# A minibinder on the helical surface of a Streptomyces sigma factor

The surface covered by this minibinder is formed by several helices and their adjoining loops, with aliphatic and aromatic side chains lying among charged ones. It belongs to a sigma-70 family RNA polymerase sigma factor from an unclassified Streptomyces, and the sequence used may represent just one domain. No binder described here has been made or assayed, so all structures and binding effects are predictions.

Target sequence: MSAELAETHVPLGRRIASDGYDEHDVHELRVETQVKYFKARMKGVPLRHGRPWPFLIHCYKWIRLDFHKKNPQNHERPGDVESLDLPDPAPCAMDQVALKEAIESFLERHLPDARERQVWLMTHRDHMGRTEIAKNLRIDRGTVSARLARAEERLRSLPPDELNHLL

Starting binder, 87 residues: QVDPLDLLIALLGIALSGLAEDYLAAAGDDEDGERRRAEAIETAQNIARKLQRRFGPDRVTVEVYVFPDGSLYVFIYVSDEEEEAAR

A model of the two together, with the target as the first chain:
């Protein structure tokens, strides 16, 4: 596995630099991309056509999005990830309202325990960590973990057809 | 500000984990086992196709991988697609 990373190490750095990042950011983006790639490959993610490059670039695009979320003011070069270049998503705005309501109804139906539903939403809607949730609700961190695990088990048991109503 | 796509992806991730478990439970070298595994993969791909259709191919690209241990990897990409580059 490390031979695959060695073969792509230099080309990946050149590819990231071509997006206009400085040397410091190129190094950081390359390292994070390689870590993501390596973790997935260790779990056995197959390579399309035996080629590391397409999957490595897929990892890079994901890491690049995360990079700009964390450091929006740190992007000194023109970024093509800025949302200002995108057209207004007027149909998406109407779809987002309808989708939000459908998801809320879905969660109320399939997670009827309000305590479990609350923890799940705090995790996935509000992006809170378990310690933060525990402090907010004034409960043990172990209770937060148990509620989240039960919510995930209930959702995992659903037939995939139940999600068709959200699509 | 919460994007409902993130919630939908979280729900899909959980449901696709259930398909991975069904894939393992269907483990068998006979024709019935192969059919159930193919159905699980087709179900995941249909969900991915519907997601791409609803939000557009420019916003969402989805790839689904099923491993021998029954794990699924769903790669959901929300921005412009990068062309494959040869070395």
């Amino acid at each position: 596995m490390s031979a695959e990373l060695a073969e792509t190490h230099v080309p990946l750095g050149r590819r990231i630099a071509s997006d206009g990042y400085d040397e410091h950011d190129v190094h950081e983006l390359r390292v994070e991309t390689q870590v993501k790639y390596f973790k997935a490959r260790m779990k056995g993610v197959p390579l399309r056509h035996g080629r590391p490059w397409p999957f490595l670039i897929h990892c890079y695009k994901w890491i690049r999005l995360d990079f700009h979320k964390k450091n929006p003011q740190n992007h000194e070069r023109p970024g093509d990830v800025e949302s200002l270049d995108l057209p207004d998503p007027a149909p998406c705005a109407m779809d987002q309202v309808a989708l939000k309501e459908a998801i809320e109804s879905f969660l109320e139906r399939h997670l009827p325990d309000a305590r479990e539903r609350q923890v799940w939403l705090m995790t996935h809607r509000d992006h809170m960590g378990r310690t933060e949730i525990a402090k907010n609700l004034r409960i043990d961190r172990g209770t937060v973990s148990a509620r989240l695990a039960r919510a995930e088990e209930r959702l995992r048991s659903l037939p995939p057809d139940e999600l068709n109503h959200l699509l | 500000q919460v994007d409902p796509l993130d919630l939908l992806i979280a729900l899909l991730g959980i449901a696709l984990s259930g398909l991975a478990e069904d894939y393992l439970a269907a483990a068998g070298d006979d024709e019935d086992g192969e059919r159930r595994r193919a159905e699980a993969i087709e179900t995941a791909q249909n969900i991915a196709r519907k997601l791409q259709r609803r939000f557009g191919p420019d916003r969402v690209t989805v790839e689904v991988y099923v491993f021998p241990d029954g794990s699924l990897y769903v790669f959901i990409y929300v921005s412009d697609e990068e062309e494959e580059a040869a070395r």

Each design applies one or more swaps to the baseline, the best binder up to that point, and is compared with it. Swapped positions always belong to the binder.

## The first helix and its surroundings

The first design makes the swap L11Y in helix 1. The starting binder has no reliable modelled pose, so the leucine has no assignable partners. Incorporating L11Y is predicted to reduce affinity. The variant is equally hard to place, leaving no contacts to explain the loss, and the starting binder remains the baseline.

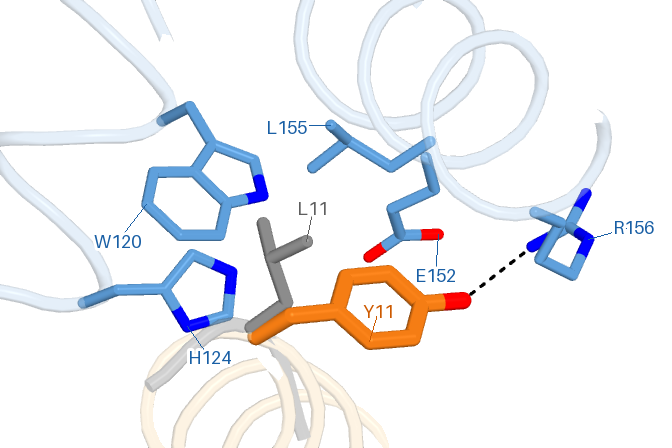
L11Y near target W120, E152 and L155, with the old binder laid onto the new pose; in the close-ups, old side chains are gray, new ones orange and target residues blue. In every panel, a dashed line is a polar contact in that particular model; the text counts only contacts that most of the models share.

The next design pairs R54G in helix 2 with E82D in helix 3, again at positions without known partners. Predicted binding strength for this variant seems lower than for the baseline. No dependable pose emerges. Glycine tends to destabilize helices and aspartate suits them less than glutamate does, so either discarded swap could be responsible.

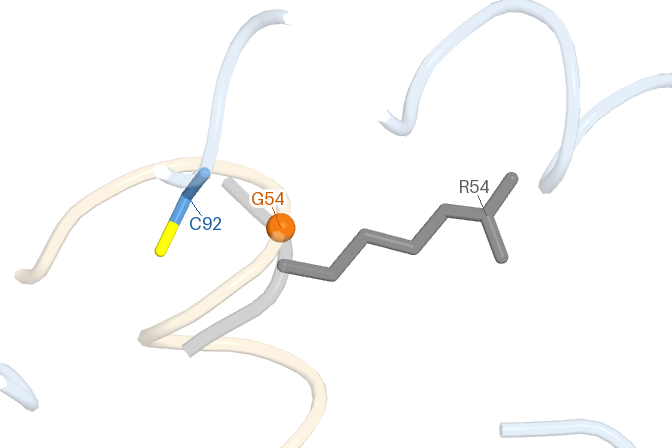
R54G near target C92, with the old binder laid onto the new pose.

D3I in the opening loop comes together with L12R and E21N in helix 1, and none of the old residues has defined contacts. Under these swaps, computed affinity for the target goes down. Together they make the binder more positive, but its placement stays uncertain and offers no explanation. The baseline is unchanged.

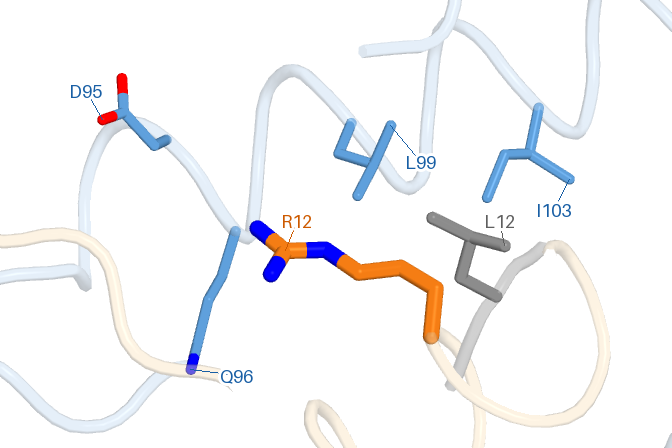
L12R near target D95, Q96, L99 and I103, with the old binder laid onto the new pose.

D22R reverses the charge of a helix 1 residue whose partners are likewise undefined. Assessed computationally, this binder outperforms the baseline and replaces it. It also adopts a credible pose, with R22 hydrogen bonding to the backbone of target R156 and L158. Arginine can reach and donate to backbone carbonyls, which aspartate cannot, and this plausibly helps locate the helix.

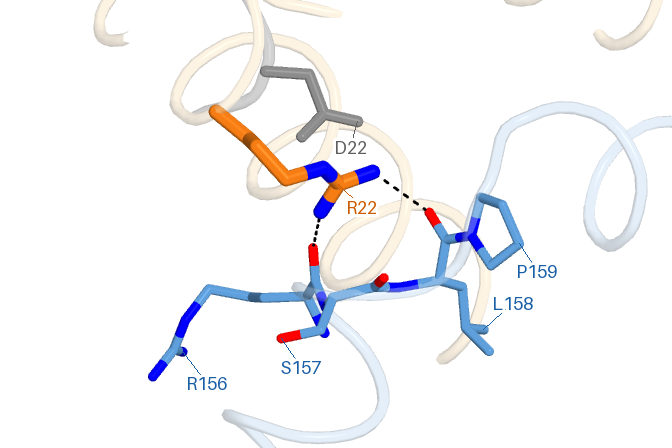
D22R beside target R156, S157, L158 and P159, with the old binder laid onto the new pose.

## Contacts around target W120 and L155

The following design combines L11W, I14S and R54Q. In the baseline, L11 rests against target F106, W120, L155 and L166, I14 against W120, E152, L155 and R156, and R54 against M94. Introducing these swaps sharply lowers predicted affinity, and they are dropped. The pose is no longer well defined. Tryptophan may crowd its pocket while serine leaves a gap nearby, although the effects cannot be separated.

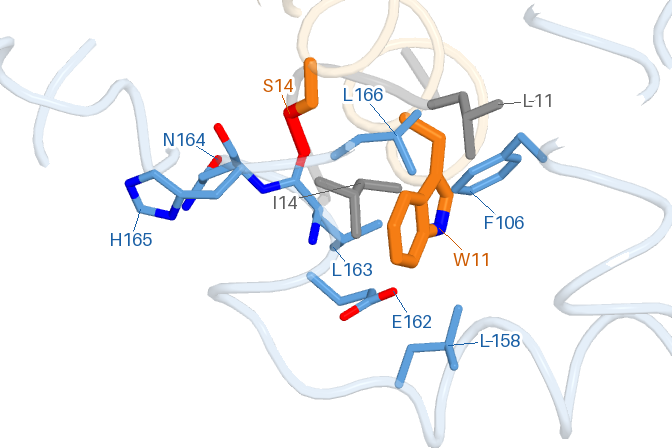
L11W and I14S, shown with target F106, L158, L163 and L166.

Q52R alters a helix 2 residue that makes no consistent contact with the target. Incorporating it is expected to leave affinity about the same. The pose moves, R52 grazes target E82, and binder Y73 meets target R48. The new charge seems too peripheral to matter much, and the baseline keeps its glutamine.

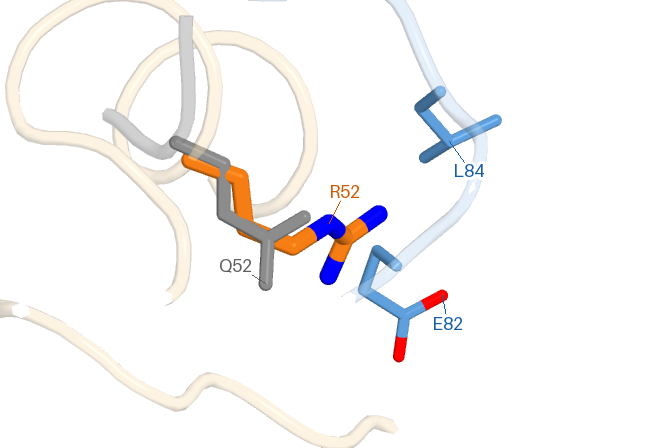
Q52R near target E82 and L84, with the old binder laid onto the new pose.

Another design joins L11F with L51T in helix 2 and V66A in strand 1. L11 occupies the pocket lined by target F106 and W120, L51 lies against target L167, and V66 has no regular partner. Modelled binding strength seems lower than for the baseline, which is retained. The variant cannot be placed with confidence. Phenylalanine might fit poorly, threonine might weaken a nonpolar contact, or alanine might loosen the binder's own core.

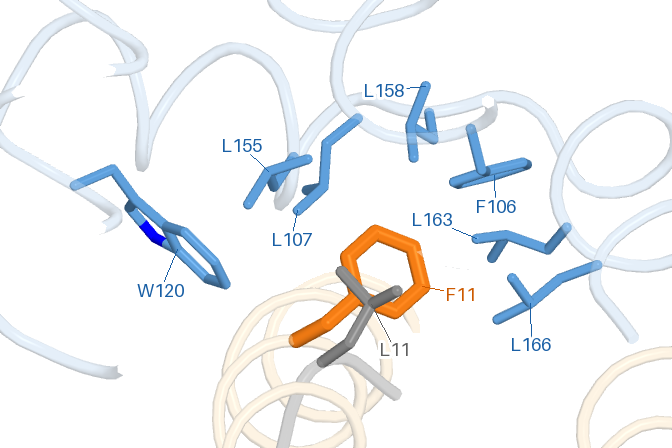
L11F among target F106, L107, W120, L155, L163 and L166.

I9H and I14W in helix 1 are then combined with T43L in helix 2. I9 has no stable target contact, I14 lies between target W120 and R156, and T43 brushes target P160 and N164. Under this set, predicted affinity falls steeply, so the baseline stands. The pose becomes uncertain. An indole could be too large at position 14, but the accompanying swaps leave that unproven.

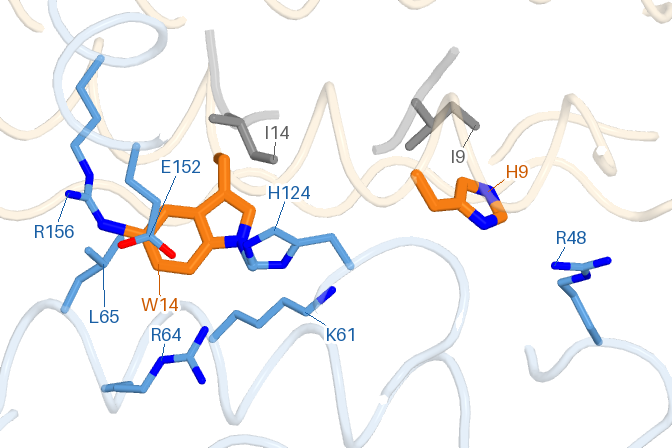
I14W and I9H, shown with target R48, K61, H124, E152 and R156.

## Helix 1 and the binder's strands

R22Y replaces the arginine bonded to the backbone of target R156 and L158, while Y65Q replaces a strand 1 tyrosine resting on target I57. Assessed in the model, the binder greatly underperforms the baseline and is set aside. It has no trustworthy pose. Losing the backbone bonds is a reasonable explanation, though the lost aromatic contact may matter as well.

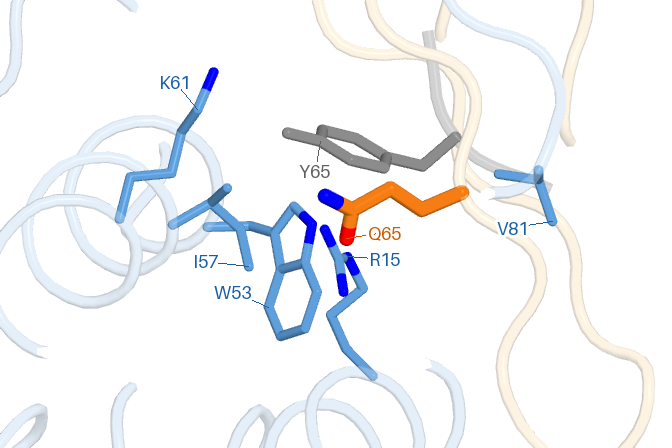
Y65Q near target W53, I57 and K61, with the variant laid onto the earlier design's pose.

The next swaps are Q1S, I14H and V64I. The terminal Q1 has no lasting contact, I14 touches target W120, E152, L155 and R156, and V64 in strand 1 only skims target E82. Introducing them raises predicted affinity, and all are carried forward.

H14 keeps the packing against W120, E152 and L155 and adds a hydrogen bond to W120. I64 reaches target L84, while S1 stays free. As the pose adjusts, binder A10 meets W120, L12 meets L163 and R54 bonds to the backbone of L166. Binder L7, L8 and I47 lose their contacts with L121, I103 and L163, respectively. A compact polar ring seems suited to this partly polar site, although histidine's contribution is not isolated.

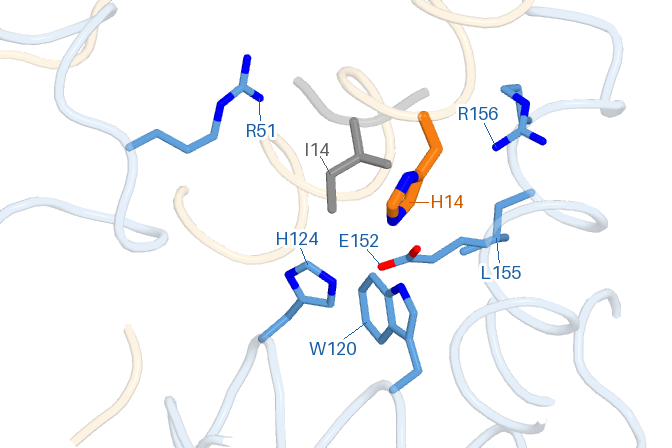
I14H among target W120, H124, E152, L155 and R156.

R22Y is next combined with Y77L in strand 2 and E83N in helix 3. In this baseline, R22 only lightly touches target R156, S157, L158 and P160, Y77 leans on target K61, and E83 grazes target H58. Incorporating these swaps is predicted to reduce affinity, and none is kept. None of the new residues holds a steady contact, and the shifted pose separates binder L19 from target P160. The cost may be spread across these small losses.

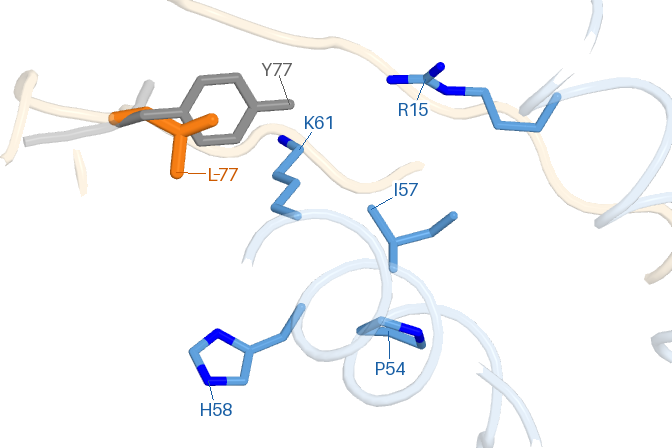
Y77L near target P54, I57, H58 and K61.

## The two ends of helix 1

D6G removes a side chain near the start of helix 1 that has no persistent target partner. Computed binding strength for the variant seems level with the baseline. Glycine makes no contact either, and a change in pose breaks the salt bridge between binder E21 and target R156. Neither the aspartate nor that bridge appears essential here, and D6 stays in the baseline.

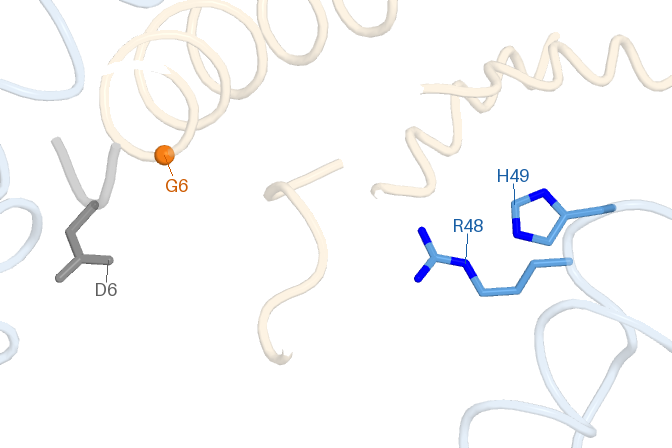
D6G near target R48 and H49.

Toward the other end of the helix, S17N and L19Y replace a serine that skims target R156 and a leucine that lies on target P160. Under this pair, predicted affinity goes up substantially, and the design becomes the baseline.

N17 and Y19 keep the same partners, but the binder settles differently. Its D6 now touches target H127, L7 regains L121 and L11 reaches L163, while L8 leaves L167. Aromatic rings stack well against proline, so tyrosine may seat the helix better, though asparagine could share the credit.

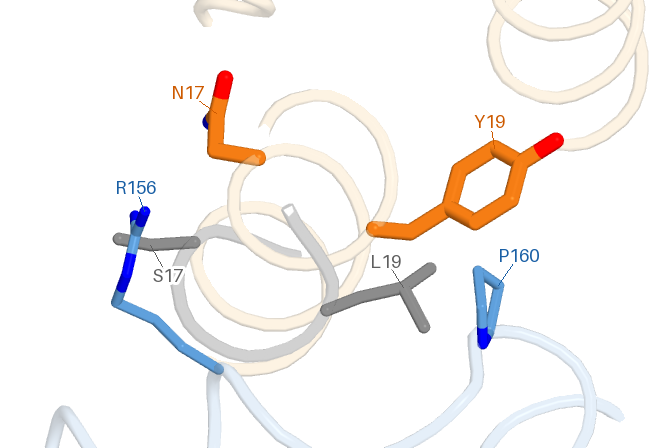
L19Y and S17N beside target R156 and P160.

## The face toward target H124 and the second helix

A10T changes a helix 1 alanine that sits against target W120 and H124, and E82L changes a helix 3 glutamate with no regular partner. Assessed by prediction, this binder underperforms the baseline and is not retained.

T10 keeps both partners and L82 touches target H58. The altered pose brings binder A15 to L163 and adds hydrogen bonds from R22 to the L158 backbone and from K50 to N164. However, the D6–H127, L7–L121 and L11–L163 contacts (binder residue first) disappear. The branched threonine may push the helix out of position.

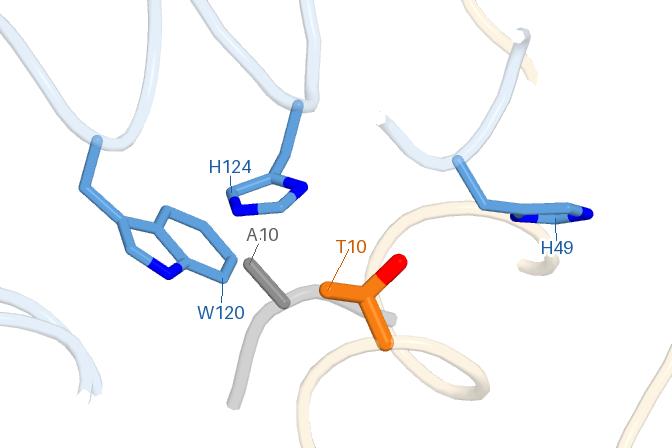
A10T beside target H49, W120 and H124.

Q45W and F55M both fall in helix 2, where Q45 brushes target S83 and L84 and F55 packs against target L99. Introducing them greatly lowers modelled affinity, and the baseline holds.

W45 finds no steady partner, and M55 only grazes L99. In the shifted pose, binder A15 and L16 reach L163 and R22 bonds to the L158 backbone, but L11 leaves L163, H14 leaves R156 and L16 leaves P160. Flexible methionine may support this edge less well than phenylalanine, or the tryptophan may itself be disruptive.

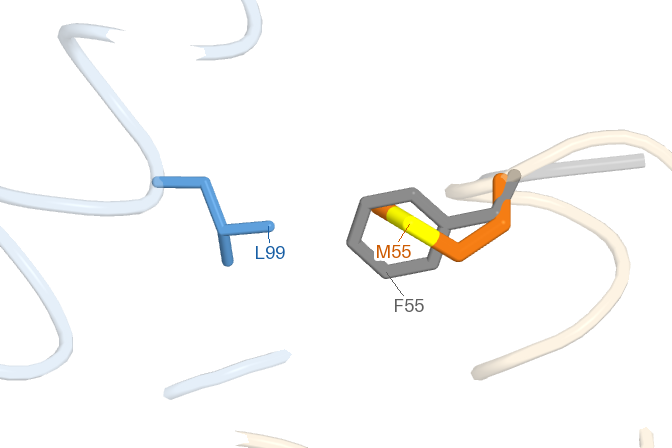
F55M beside target L99, with the old binder laid onto the new pose.

A further design combines A10T, Q52R and E82L. In the baseline, A10 contacts target W120 and H124, Q52 lightly touches target L84, and E82 is free. Incorporating all three is predicted to reduce affinity, so they are discarded.

T10 retains its partners, while R52 and L82 have none. Binder R54 bonds to the backbone of target L167, and E63 and F67 reach target W62 and R48, respectively. Yet D6, L7 and L11 lose the same contacts as they do without Q52R. The repetition implicates A10T or E82L without distinguishing them.

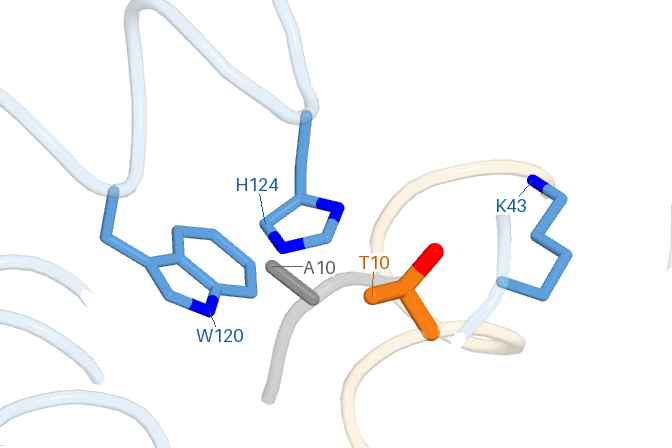
A10T beside target K43, W120 and H124.

R37A shortens a helix 2 residue with no consistent target contact. Predicted binding strength for this variant seems far lower than for the baseline, so the arginine stays. A37 is also out of contact. The pose shifts, giving binder K50 a hydrogen bond to target N164 but breaking the D6–H127 and L11–L163 contacts. Local contacts do not explain so large a loss, and R37 may act through the binder's fold or overall charge.

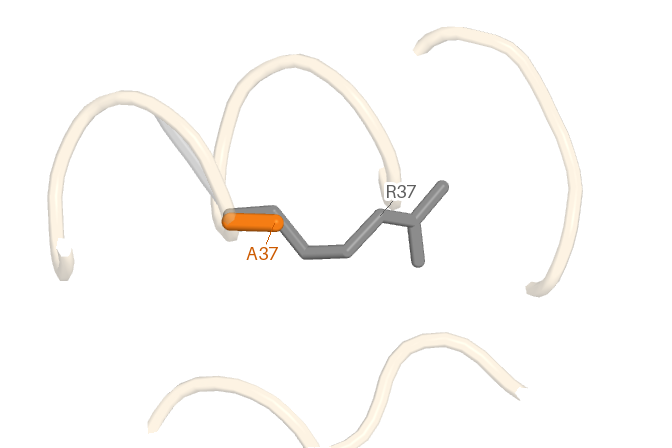
R37A, with the old binder laid onto the new pose and no target residue close enough to be drawn.

## The interface as a whole

The best design carries Q1S, I14H, S17N, L19Y, D22R and V64I. It is predicted to bind far better than the starting binder, and its interface is modelled with confidence.

Its sequence is: SVDPLDLLIALLGHALNGYAERYLAAAGDDEDGERRRAEAIETAQNIARKLQRRFGPDRVTVEIYVFPDGSLYVFIYVSDEEEEAAR

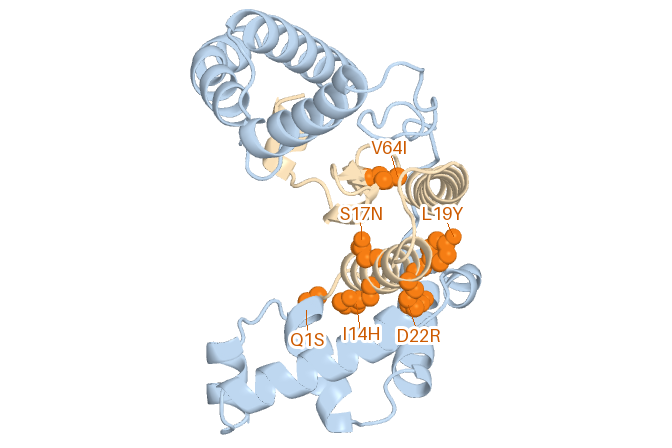
The final complex, with the target in pale blue, the binder in pale orange and side chains that differ from the start as orange spheres.

The predictions favor a helix that lays aliphatic side chains along the target's nonpolar surface. Binder L7 covers target I103, W120, L121, H124 and R125, while L11 fits among F106, W120, L155 and L163. Binder L8 and L12 extend this layer to L166 and L163, and the small A10 sits against W120 and H124. Helix 2 adds I47, K50 and L51 against target L167, and F55 against L99.

Around that core, the models favor side chains that both pack and hydrogen bond. These include histidine at binder position 14, bonded to target W120, and arginines at 22 and 54, bonded to the backbone of R156 and L166, respectively. Binder Y19 covers target P160 and N17 lies beside R156. D22R is the only improvement traced to a single swap.

The predictions argue against aromatic residues at position 11, serine or tryptophan at 14, threonine at 10, tyrosine at 22 and methionine at 55, although most of this evidence comes from combined swaps. They also favor keeping R37, whose removal is costly even though it has no steady contact with the target.